# Fitting a minibinder to a viral helicase

A tyrosine sits in one loop of our target, its broad aromatic ring followed in the chain by two negatively charged neighbours. The protein is a helicase superfamily 1/2 ATP-binding protein from an unclassified Petsuvirus, and the sequence here may cover just one domain.

Target sequence: MRLYIVERTDSVGYDEYDSCVVAALSESDAKYEATELWSKYDPVTVKFIGIADSKEPGVIHSSFNAG

Starting minibinder, 94 residues long: QSYRERRREFFELLRIIRRIIKEILARHGITDPREIKRVFKQKAAFRDRLARRFLDEDGSAPFTETVNLTLPNGIVATVTVVRVNGVVTVTAVV

In silico complex, binder last:
Amino acid sequence: MRLYIVERTDSVGYDEYDSCVVAALSESDAKYEATELWSKYDPVTVKFIGIADSKEPGVIHSSFNAG
Amino acid sequence: QSYRERRREFFELLRIIRRIIKEILARHGITDPREIKRVFKQKAAFRDRLARRFLDEDGSAPFTETVNLTLPNGIVATVTVVRVNGVVTVTAVV
Repeated sequence: MRLYIVERTDSVGYDEYDSCVVAALSESDAKYEATELWSKYDPVTVKFIGIADSKEPGVIHSSFNAG
Repeated sequence: QSYRERRREFFELLRIIRRIIKEILARHGITDPREIKRVFKQKAAFRDRLARRFLDEDGSAPFTETVNLTLPNGIVATVTVVRVNGVVTVTAVV
């Protein structure tokens, strides 16, 4: 699996995730996996950051802006 | 309703609550980010109770959850979330 960082590009409020790290096969698959945290209408960027040892796609880490 | 759908509904509710609290703070002239954060932190337990209402196996049951927020100016804002007949409503009273 590949590792992607997915980050919100708009202003993130309290009780929202601002970013996550995703294991996926592609950028489009990483964006889909990030919909666990956000809607499809929330703007994000996706960047490849490495290779994952994971055999399953999914969000493996997230950053929550708690309030 | 699947877990993923309930989780999405819960996070949408949090956006609504955040908008309401920000509107109350703006109306009372509270703009300092540190003061704003302190108000938002007062609802941490309330957020956790709401999470259980949406994400537990019986997440369709009716409920009422309430939180009182003390603003830096000493005013108390009360936020209430009610689910009745599957309809979720959010109200606030200052």

Every statement about binding comes from a computed assessment of the interface, and the structures too are predicted rather than measured. In each round, a script mutates the best design so far, and the variant is compared with that design. All mutations are in the binder, and target residues are always identified as such.

## Round 1

Arginine 8 changes to glycine in the binder's first helix, with arginine 38 to leucine and lysine 43 to leucine in the second. The starting design has no reliable placement on the target, so the old residues have no contacts to describe.

Predicted binding is reduced. The variant cannot be placed reliably either, which leaves the cause open.

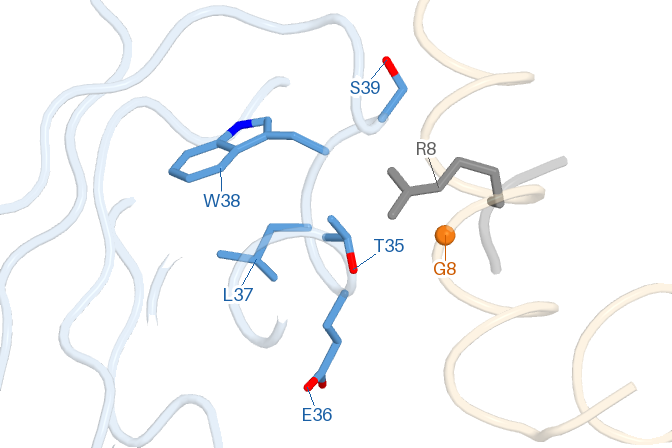
Arginine 8 to glycine, with the old side chain in gray, the new residue in orange and target residues Thr35 through Ser39 in blue. Each close-up shows one of several predicted models, with close polar atoms joined by dashes; some don't hold up in repeat predictions, and the text doesn't count them.

## Round 2

The first helix takes arginine 8 to valine and arginine 18 to histidine, while the second takes lysine 37 to tyrosine and lysine 43 to arginine.

The predicted effect is negative, and there is no trustworthy interface to explain why.

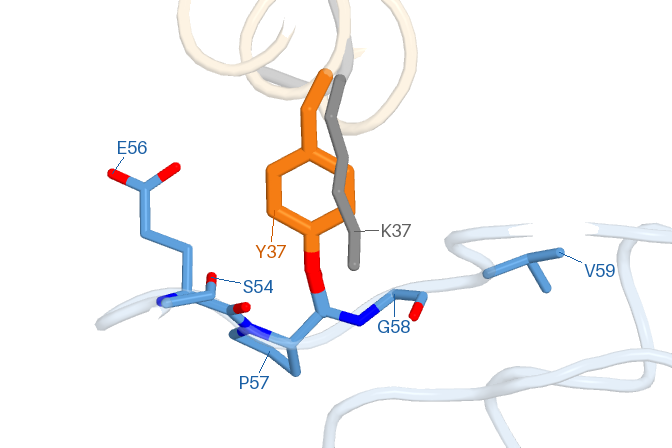
Lysine 37 to tyrosine, with the designs superimposed near target Ser54, Glu56 and Pro57.

## Round 3

This round combines arginine 18 to lysine in the first helix with isoleucine 36 to phenylalanine and lysine 41 to tyrosine in the second.

The set is predicted to weaken binding. Aromatic rings often anchor interfaces, but adding these two leaves the binder's position uncertain.

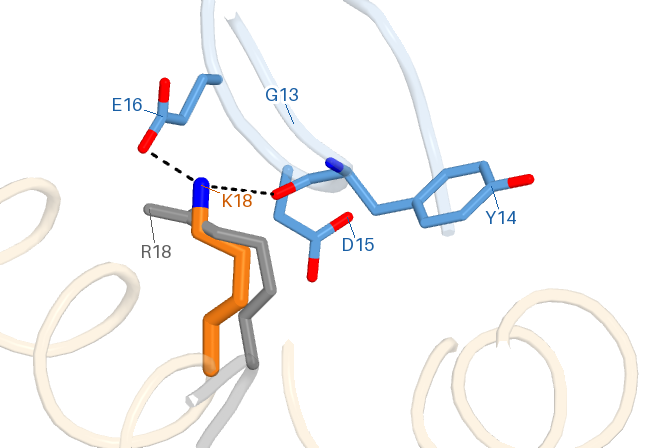
Arginine 18 to lysine beside target Gly13, Tyr14, Asp15 and Glu16.

## Round 4

Leucine 14 changes to methionine in the first helix, and proline 33 to glutamate in the second.

Predicted binding falls below that of the start. Both new residues are more flexible than the old ones, though no dependable contacts link that to the result.

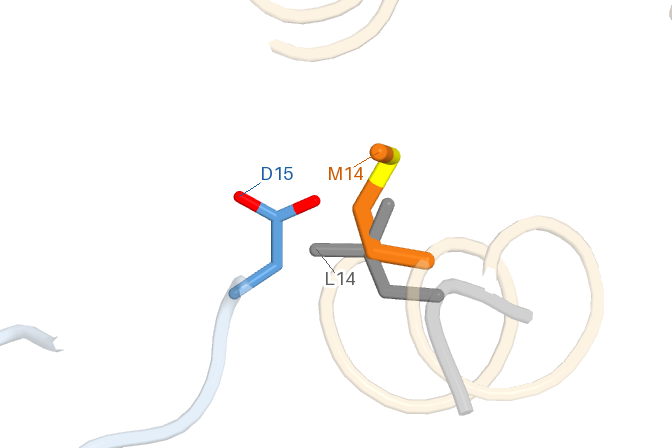
Leucine 14 to methionine beside target Asp15.

## Round 5

Three positive charges go: arginine 4 to proline and arginine 8 to leucine in the first helix, and lysine 43 to leucine in the second.

Together they are predicted to weaken binding, and the docking remains unresolved. Proline lacks the backbone hydrogen that helices use for hydrogen bonding, so it may disturb the first helix.

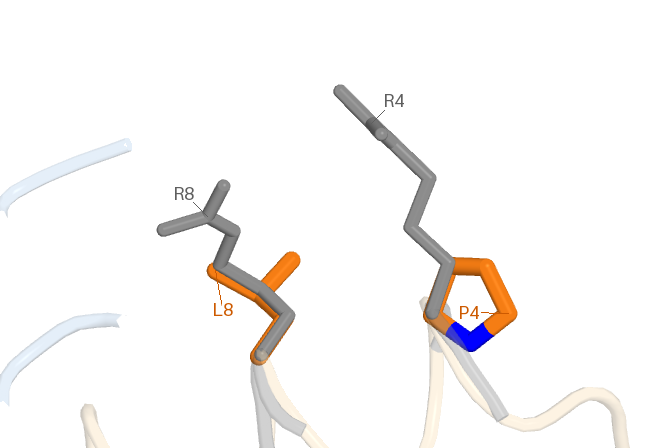
Arginine 4 to proline and arginine 8 to leucine in superimposed designs, with no target residue near enough to draw.

## Round 6

Arginine 7 to asparagine and arginine 8 to glycine alter neighbours in the first helix, alongside lysine 43 to glutamate in the second.

The predicted effect is negative, with no credible binding geometry to interpret. The starting design remains the best design so far.

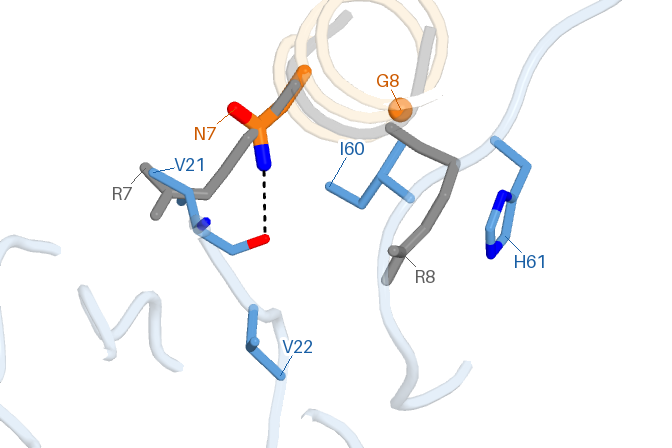
Arginine 7 to asparagine and arginine 8 to glycine, superimposed near target Val21, Val22, Ile60 and His61.

## Round 7

The mutations are arginine 8 to histidine and arginine 15 to proline in the first helix, and phenylalanine 40 to leucine in the second.

Predicted binding is reduced. A proline in mid-helix is a plausible liability, but the complex is too uncertain to single it out.

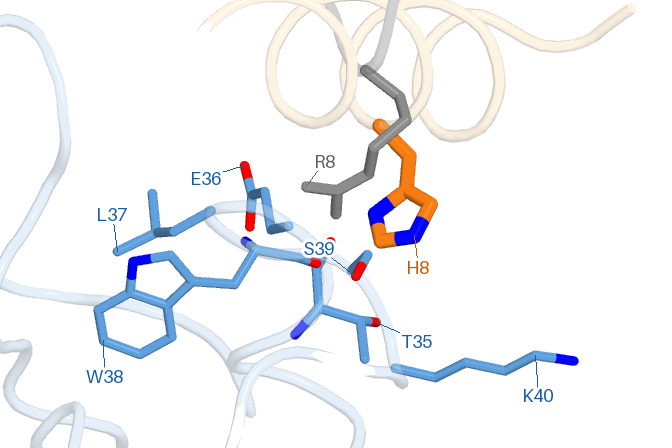
Arginine 8 to histidine beside target residues Thr35 through Lys40.

## Round 8

Phenylalanine 11 changes to valine and arginine 18 to asparagine. These positions lie two turns apart on one face of the first helix, and neither has assignable contacts beforehand.

Predicted binding is greatly improved, and both mutations carry forward. The binder now has a well-defined placement: Val11 rests against target Tyr17, and Asn18 hydrogen-bonds to the backbone of target Tyr14. Smaller side chains may let the helix approach this loop, with valine supplying a compact nonpolar surface and asparagine a short polar reach. Neither mutation is tested alone, so the credit belongs to the pair.

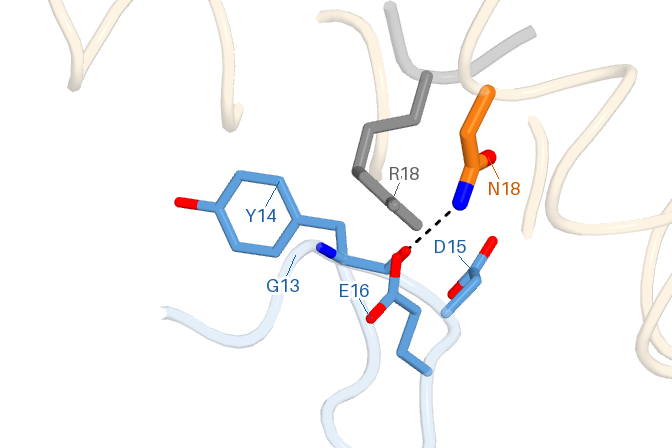
Arginine 18 to asparagine beside target Gly13, Tyr14, Asp15 and Glu16.

## Round 9

Arginine 7 changes to tyrosine and arginine 8 to isoleucine. Arg7 hydrogen-bonds to target Tyr17 and Ser62, lies against target Glu36 and Leu37, and forms a salt bridge (a pairing of opposite charges) with that glutamate. Arg8 hydrogen-bonds to the backbone of target Thr35.

The pair is predicted to weaken binding sharply, and the defined placement disappears. Losing the arginines' charge and hydrogen-bond donors is a likely reason.

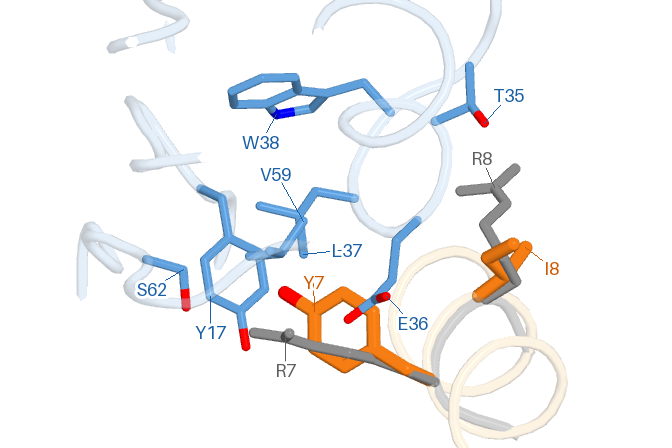
Arginine 7 to tyrosine and arginine 8 to isoleucine, superimposed near target Tyr17, Thr35, Glu36 and Ser62.

## Round 10

Asparagine 18 to methionine comes with lysine 43 to histidine. Asn18 holds the backbone of target Tyr14, while Lys43 makes a salt bridge with target Asp15.

Predicted binding drops steeply, and the variant no longer docks convincingly. Methionine's side chain cannot donate a hydrogen bond and histidine is mostly neutral, so both links to this loop probably suffer.

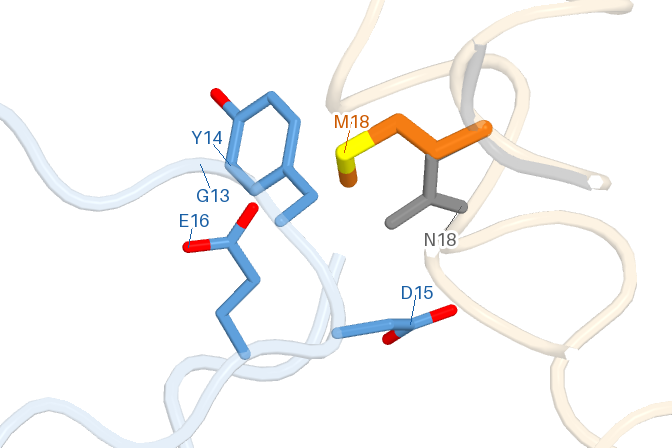
Asparagine 18 to methionine, superimposed near target residues Gly13 through Glu16.

## Round 11

This variant carries arginine 4 to histidine, arginine 8 to asparagine, leucine 14 to lysine and lysine 43 to arginine. Arg4 forms salt bridges with target Glu33 and Glu36, plus hydrogen bonds to target Thr35 and the nearby backbone. Arg8 reaches the backbone of target Thr35, Leu14 touches target Phe64, and Lys43 pairs with target Asp15.

The predicted effect is strongly negative, leaving no reliable contacts. The shorter residues at 4 and 8 may fail to reach the target helix, and lysine would bring a charge to a nonpolar contact.

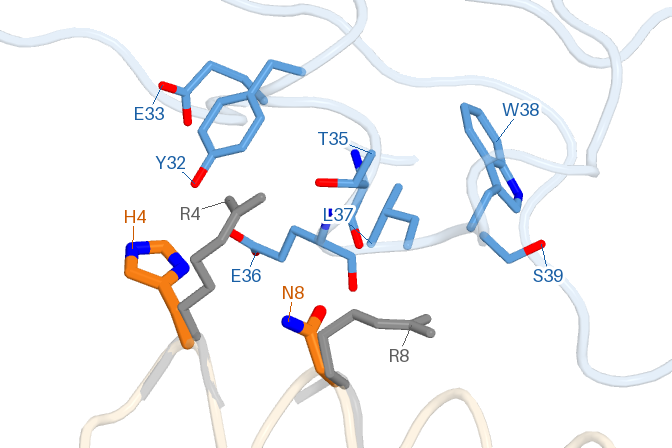
Arginine 4 to histidine and arginine 8 to asparagine, superimposed near target Tyr32, Glu33, Thr35 and Glu36.

## Round 12

Here the mutations are arginine 4 to glutamate, leucine 14 to tyrosine, lysine 37 to glutamate and phenylalanine 40 to tyrosine. Arg4 faces target Glu33 and Glu36, Leu14 meets target Phe64, and both Lys37 and Phe40 lean on target Tyr14.

Predicted binding is much reduced, and the binder's position becomes uncertain. Repulsion between the new glutamates and this acidic site could contribute, as could crowding by the tyrosines.

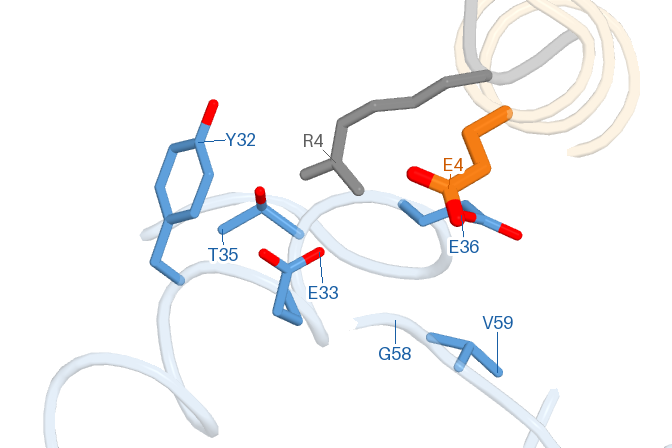
Arginine 4 to glutamate, superimposed near target Tyr32, Glu33, Thr35 and Glu36.

## Round 13

Arginine 7 to histidine joins three mutations in the second helix: lysine 37 to isoleucine, phenylalanine 40 to leucine and alanine 51 to glutamine. Arg7 contacts target Tyr17, Glu36, Leu37 and Ser62. Lys37 and Phe40 touch target Tyr14, while Ala51 has no consistent partner.

The combination is predicted to strengthen binding greatly, and all four mutations are kept. His7 both touches and hydrogen-bonds to target Tyr17 and Glu36. Leu40 maintains the contact with target Tyr14, while Ile37 and Gln51 make no lasting contact.

Unchanged residues adjust too. Arg8 gains backbone hydrogen bonds to target Glu36 and Trp38 and settles against that tryptophan, while Arg4 loses its salt bridges and its bond to the backbone of target Glu33. Perhaps the compact histidine lets the helix seat more snugly, although its contribution is not isolated. Predicted binding can evidently improve even as salt bridges are lost.

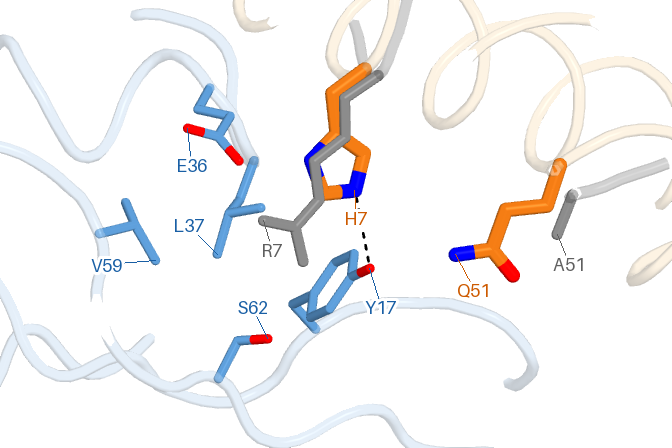
Arginine 7 to histidine and alanine 51 to glutamine, with target Tyr17, Glu36, Leu37 and Ser62.

## Round 14

Arginine 19 changes to aspartate in the first helix, phenylalanine 54 to leucine in the second, and aspartate 58 to proline in a loop. None of the old residues consistently touches the target.

The predicted effect is positive, making this the best design so far. The new residues also stay out of the interface, but Ile37 now rests on target Tyr14. A subtle shift in the binder's shape is possible, though the contacts do not reveal which mutation matters.

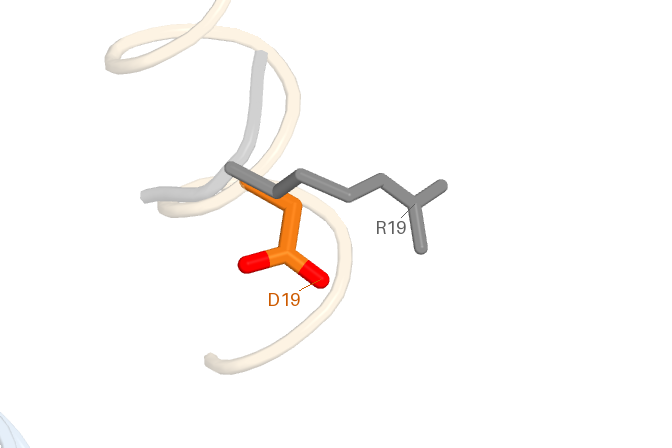
Arginine 19 to aspartate, with no target residue near enough to draw.

## Round 15

Four residues change to close relatives: arginine 4 to lysine, leucine 14 to valine, leucine 40 to isoleucine and lysine 43 to arginine. Arg4 hydrogen-bonds to target Tyr32 and Thr35, and Leu14 lies against target Asp15 and Phe64. Leu40 touches target Tyr14, and Lys43 pairs with target Asp15.

Predicted binding is greatly reduced, and no clear docking survives. Charge is conserved, which points to shape: lysine lacks arginine's flat array of donors, while valine and isoleucine branch closer to the backbone than leucine does.

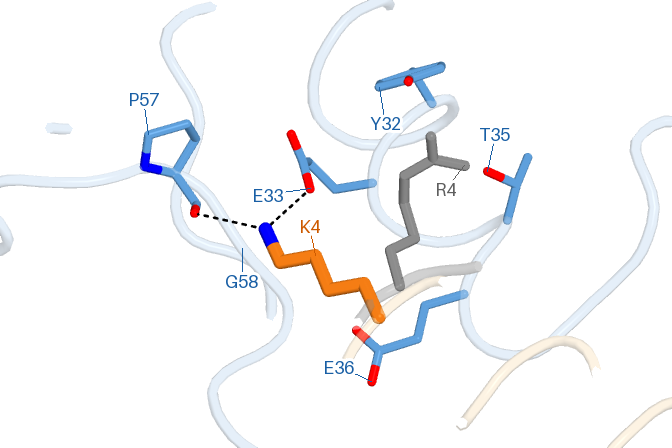
Arginine 4 to lysine beside target Tyr32, Glu33, Thr35 and Glu36.

## Round 16

The set is tyrosine 3 to glutamine, arginine 8 to lysine, asparagine 18 to lysine and arginine 47 to leucine. Tyr3 rests on target Glu36, Arg8 bonds to the target backbone at Thr35, Glu36 and Trp38, and Asn18 bonds to target Tyr14 and Asp15. From the second helix, Arg47 pairs with target Asp15 and touches target Phe64.

These mutations are predicted to weaken binding severely. The variant has no dependable placement, plausibly because polar contacts at both ends of the interface are disturbed at once.

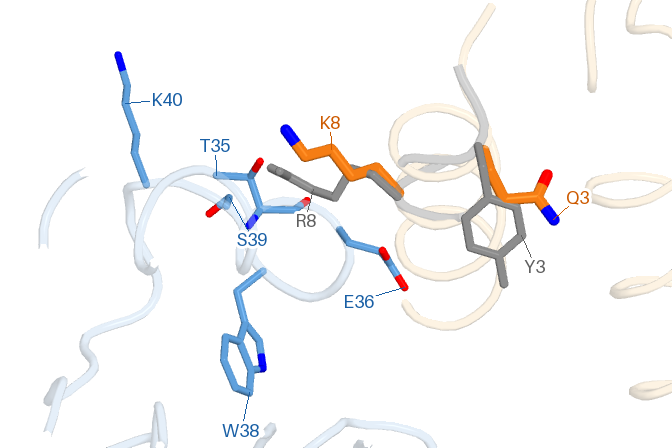
Arginine 8 to lysine and tyrosine 3 to glutamine, superimposed near target Thr35, Glu36 and Trp38.

## Round 17

Alanine 26 changes to aspartate, isoleucine 37 to lysine, lysine 41 to proline and valine 79 to isoleucine. Ile37 and Lys41 both touch target Tyr14. Ala26 in the first helix and Val79 in a strand have no regular target partners.

The predicted effect is strongly negative. None of the new residues holds a target contact. Arg8 loses its backbone bond to target Glu36 and Asn18 its bond to target Asp15, although Arg4 regains a salt bridge with target Glu33. Proline distorting the second helix is a reasonable suspect, since the round 8 design accommodates Lys37.

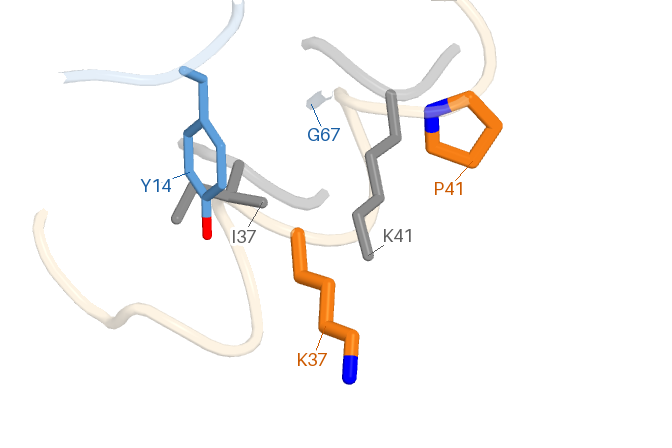
Lysine 41 to proline and isoleucine 37 to lysine, with target Tyr14 and Gly67.

## Round 18

Histidine 7 to alanine is paired with asparagine 18 to tyrosine. His7 nestles against target Tyr17 and Glu36 and hydrogen-bonds to both, while Asn18 bonds to target Asp15 and the backbone of target Tyr14.

Predicted binding falls sharply, and the binder cannot be positioned with confidence. Alanine probably leaves a gap where the ring sits, and tyrosine may be too large for the space beside the target loop.

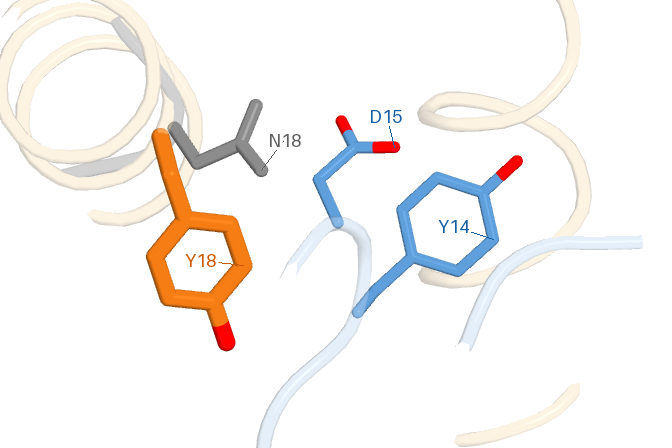
Asparagine 18 to tyrosine, superimposed near target Tyr14 and Asp15.

## Round 19

Arginine 8 changes to glutamate and arginine 15 to lysine. Binder Arg8 bonds to the target backbone and lies along target Glu36, Trp38 and Ser39. Arg15 forms salt bridges with target Glu16 and Asp42, while sitting near the like charge of the target's own Arg8.

The pair is predicted to weaken binding greatly. The binder adopts a different placement, where neither Glu8 nor Lys15 keeps a target contact. Glutamate's charged side chain cannot donate hydrogen bonds to backbone oxygens and may be repelled by target Glu36, though the change at 15 could also contribute.

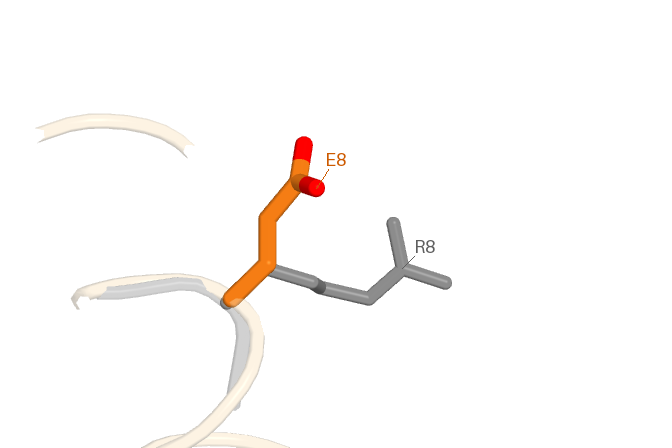
Arginine 8 to glutamate in superimposed designs, with no target residue near enough to draw.

## The resulting design

The best design overall comes from round 14: QSYRERHREFVELLRIINDIIKEILARHGITDPREIIRVLKQKAAFRDRLQRRLLDEPGSAPFTETVNLTLPNGIVATVTVVRVNGVVTVTAVV

It keeps Val11 and Asn18 from round 8; His7, Ile37, Leu40 and Gln51 from round 13; and Asp19, Leu54 and Pro58 from round 14. Predicted binding is greatly improved over the start, and the interface is modelled with confidence.

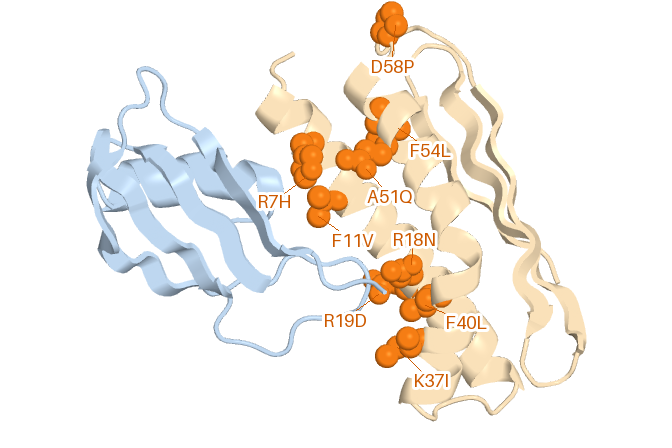
The whole final complex, with the target in pale blue, the binder in pale orange and side chains that differ from the start as orange spheres.

## What this target wants

The predictions favor a first helix that spans two patches of the target, one around Glu36 and the other running from Tyr14 to Tyr17. At the first patch, they favor arginines at binder positions 4 and 8, which supply hydrogen bonds and close packing, supported by Tyr3. A compact polar ring, His7, links the patches. Along the second, the preferred residues are a small nonpolar Val11 against target Tyr17, Leu14 against target Asp15 and nearby Phe64, and a short amide, Asn18, for the loop backbone. Arg15 adds a positive charge for target Glu16 and Asp42.

On the second helix, the predictions favor aliphatic surfaces around target Tyr14, supplied by Ile37, Leu40 and Lys41, and positive charges at 43 and 47 for target Asp15.

Every round changes several residues, so these individual preferences remain inferences. With that caution, the predictions argue against prolines within the helices, acidic residues at 4 or 8, and long or bulky side chains at 18. Even conservative swaps at the interface are best approached warily, because the modelled fit appears to depend on side-chain shape as well as charge.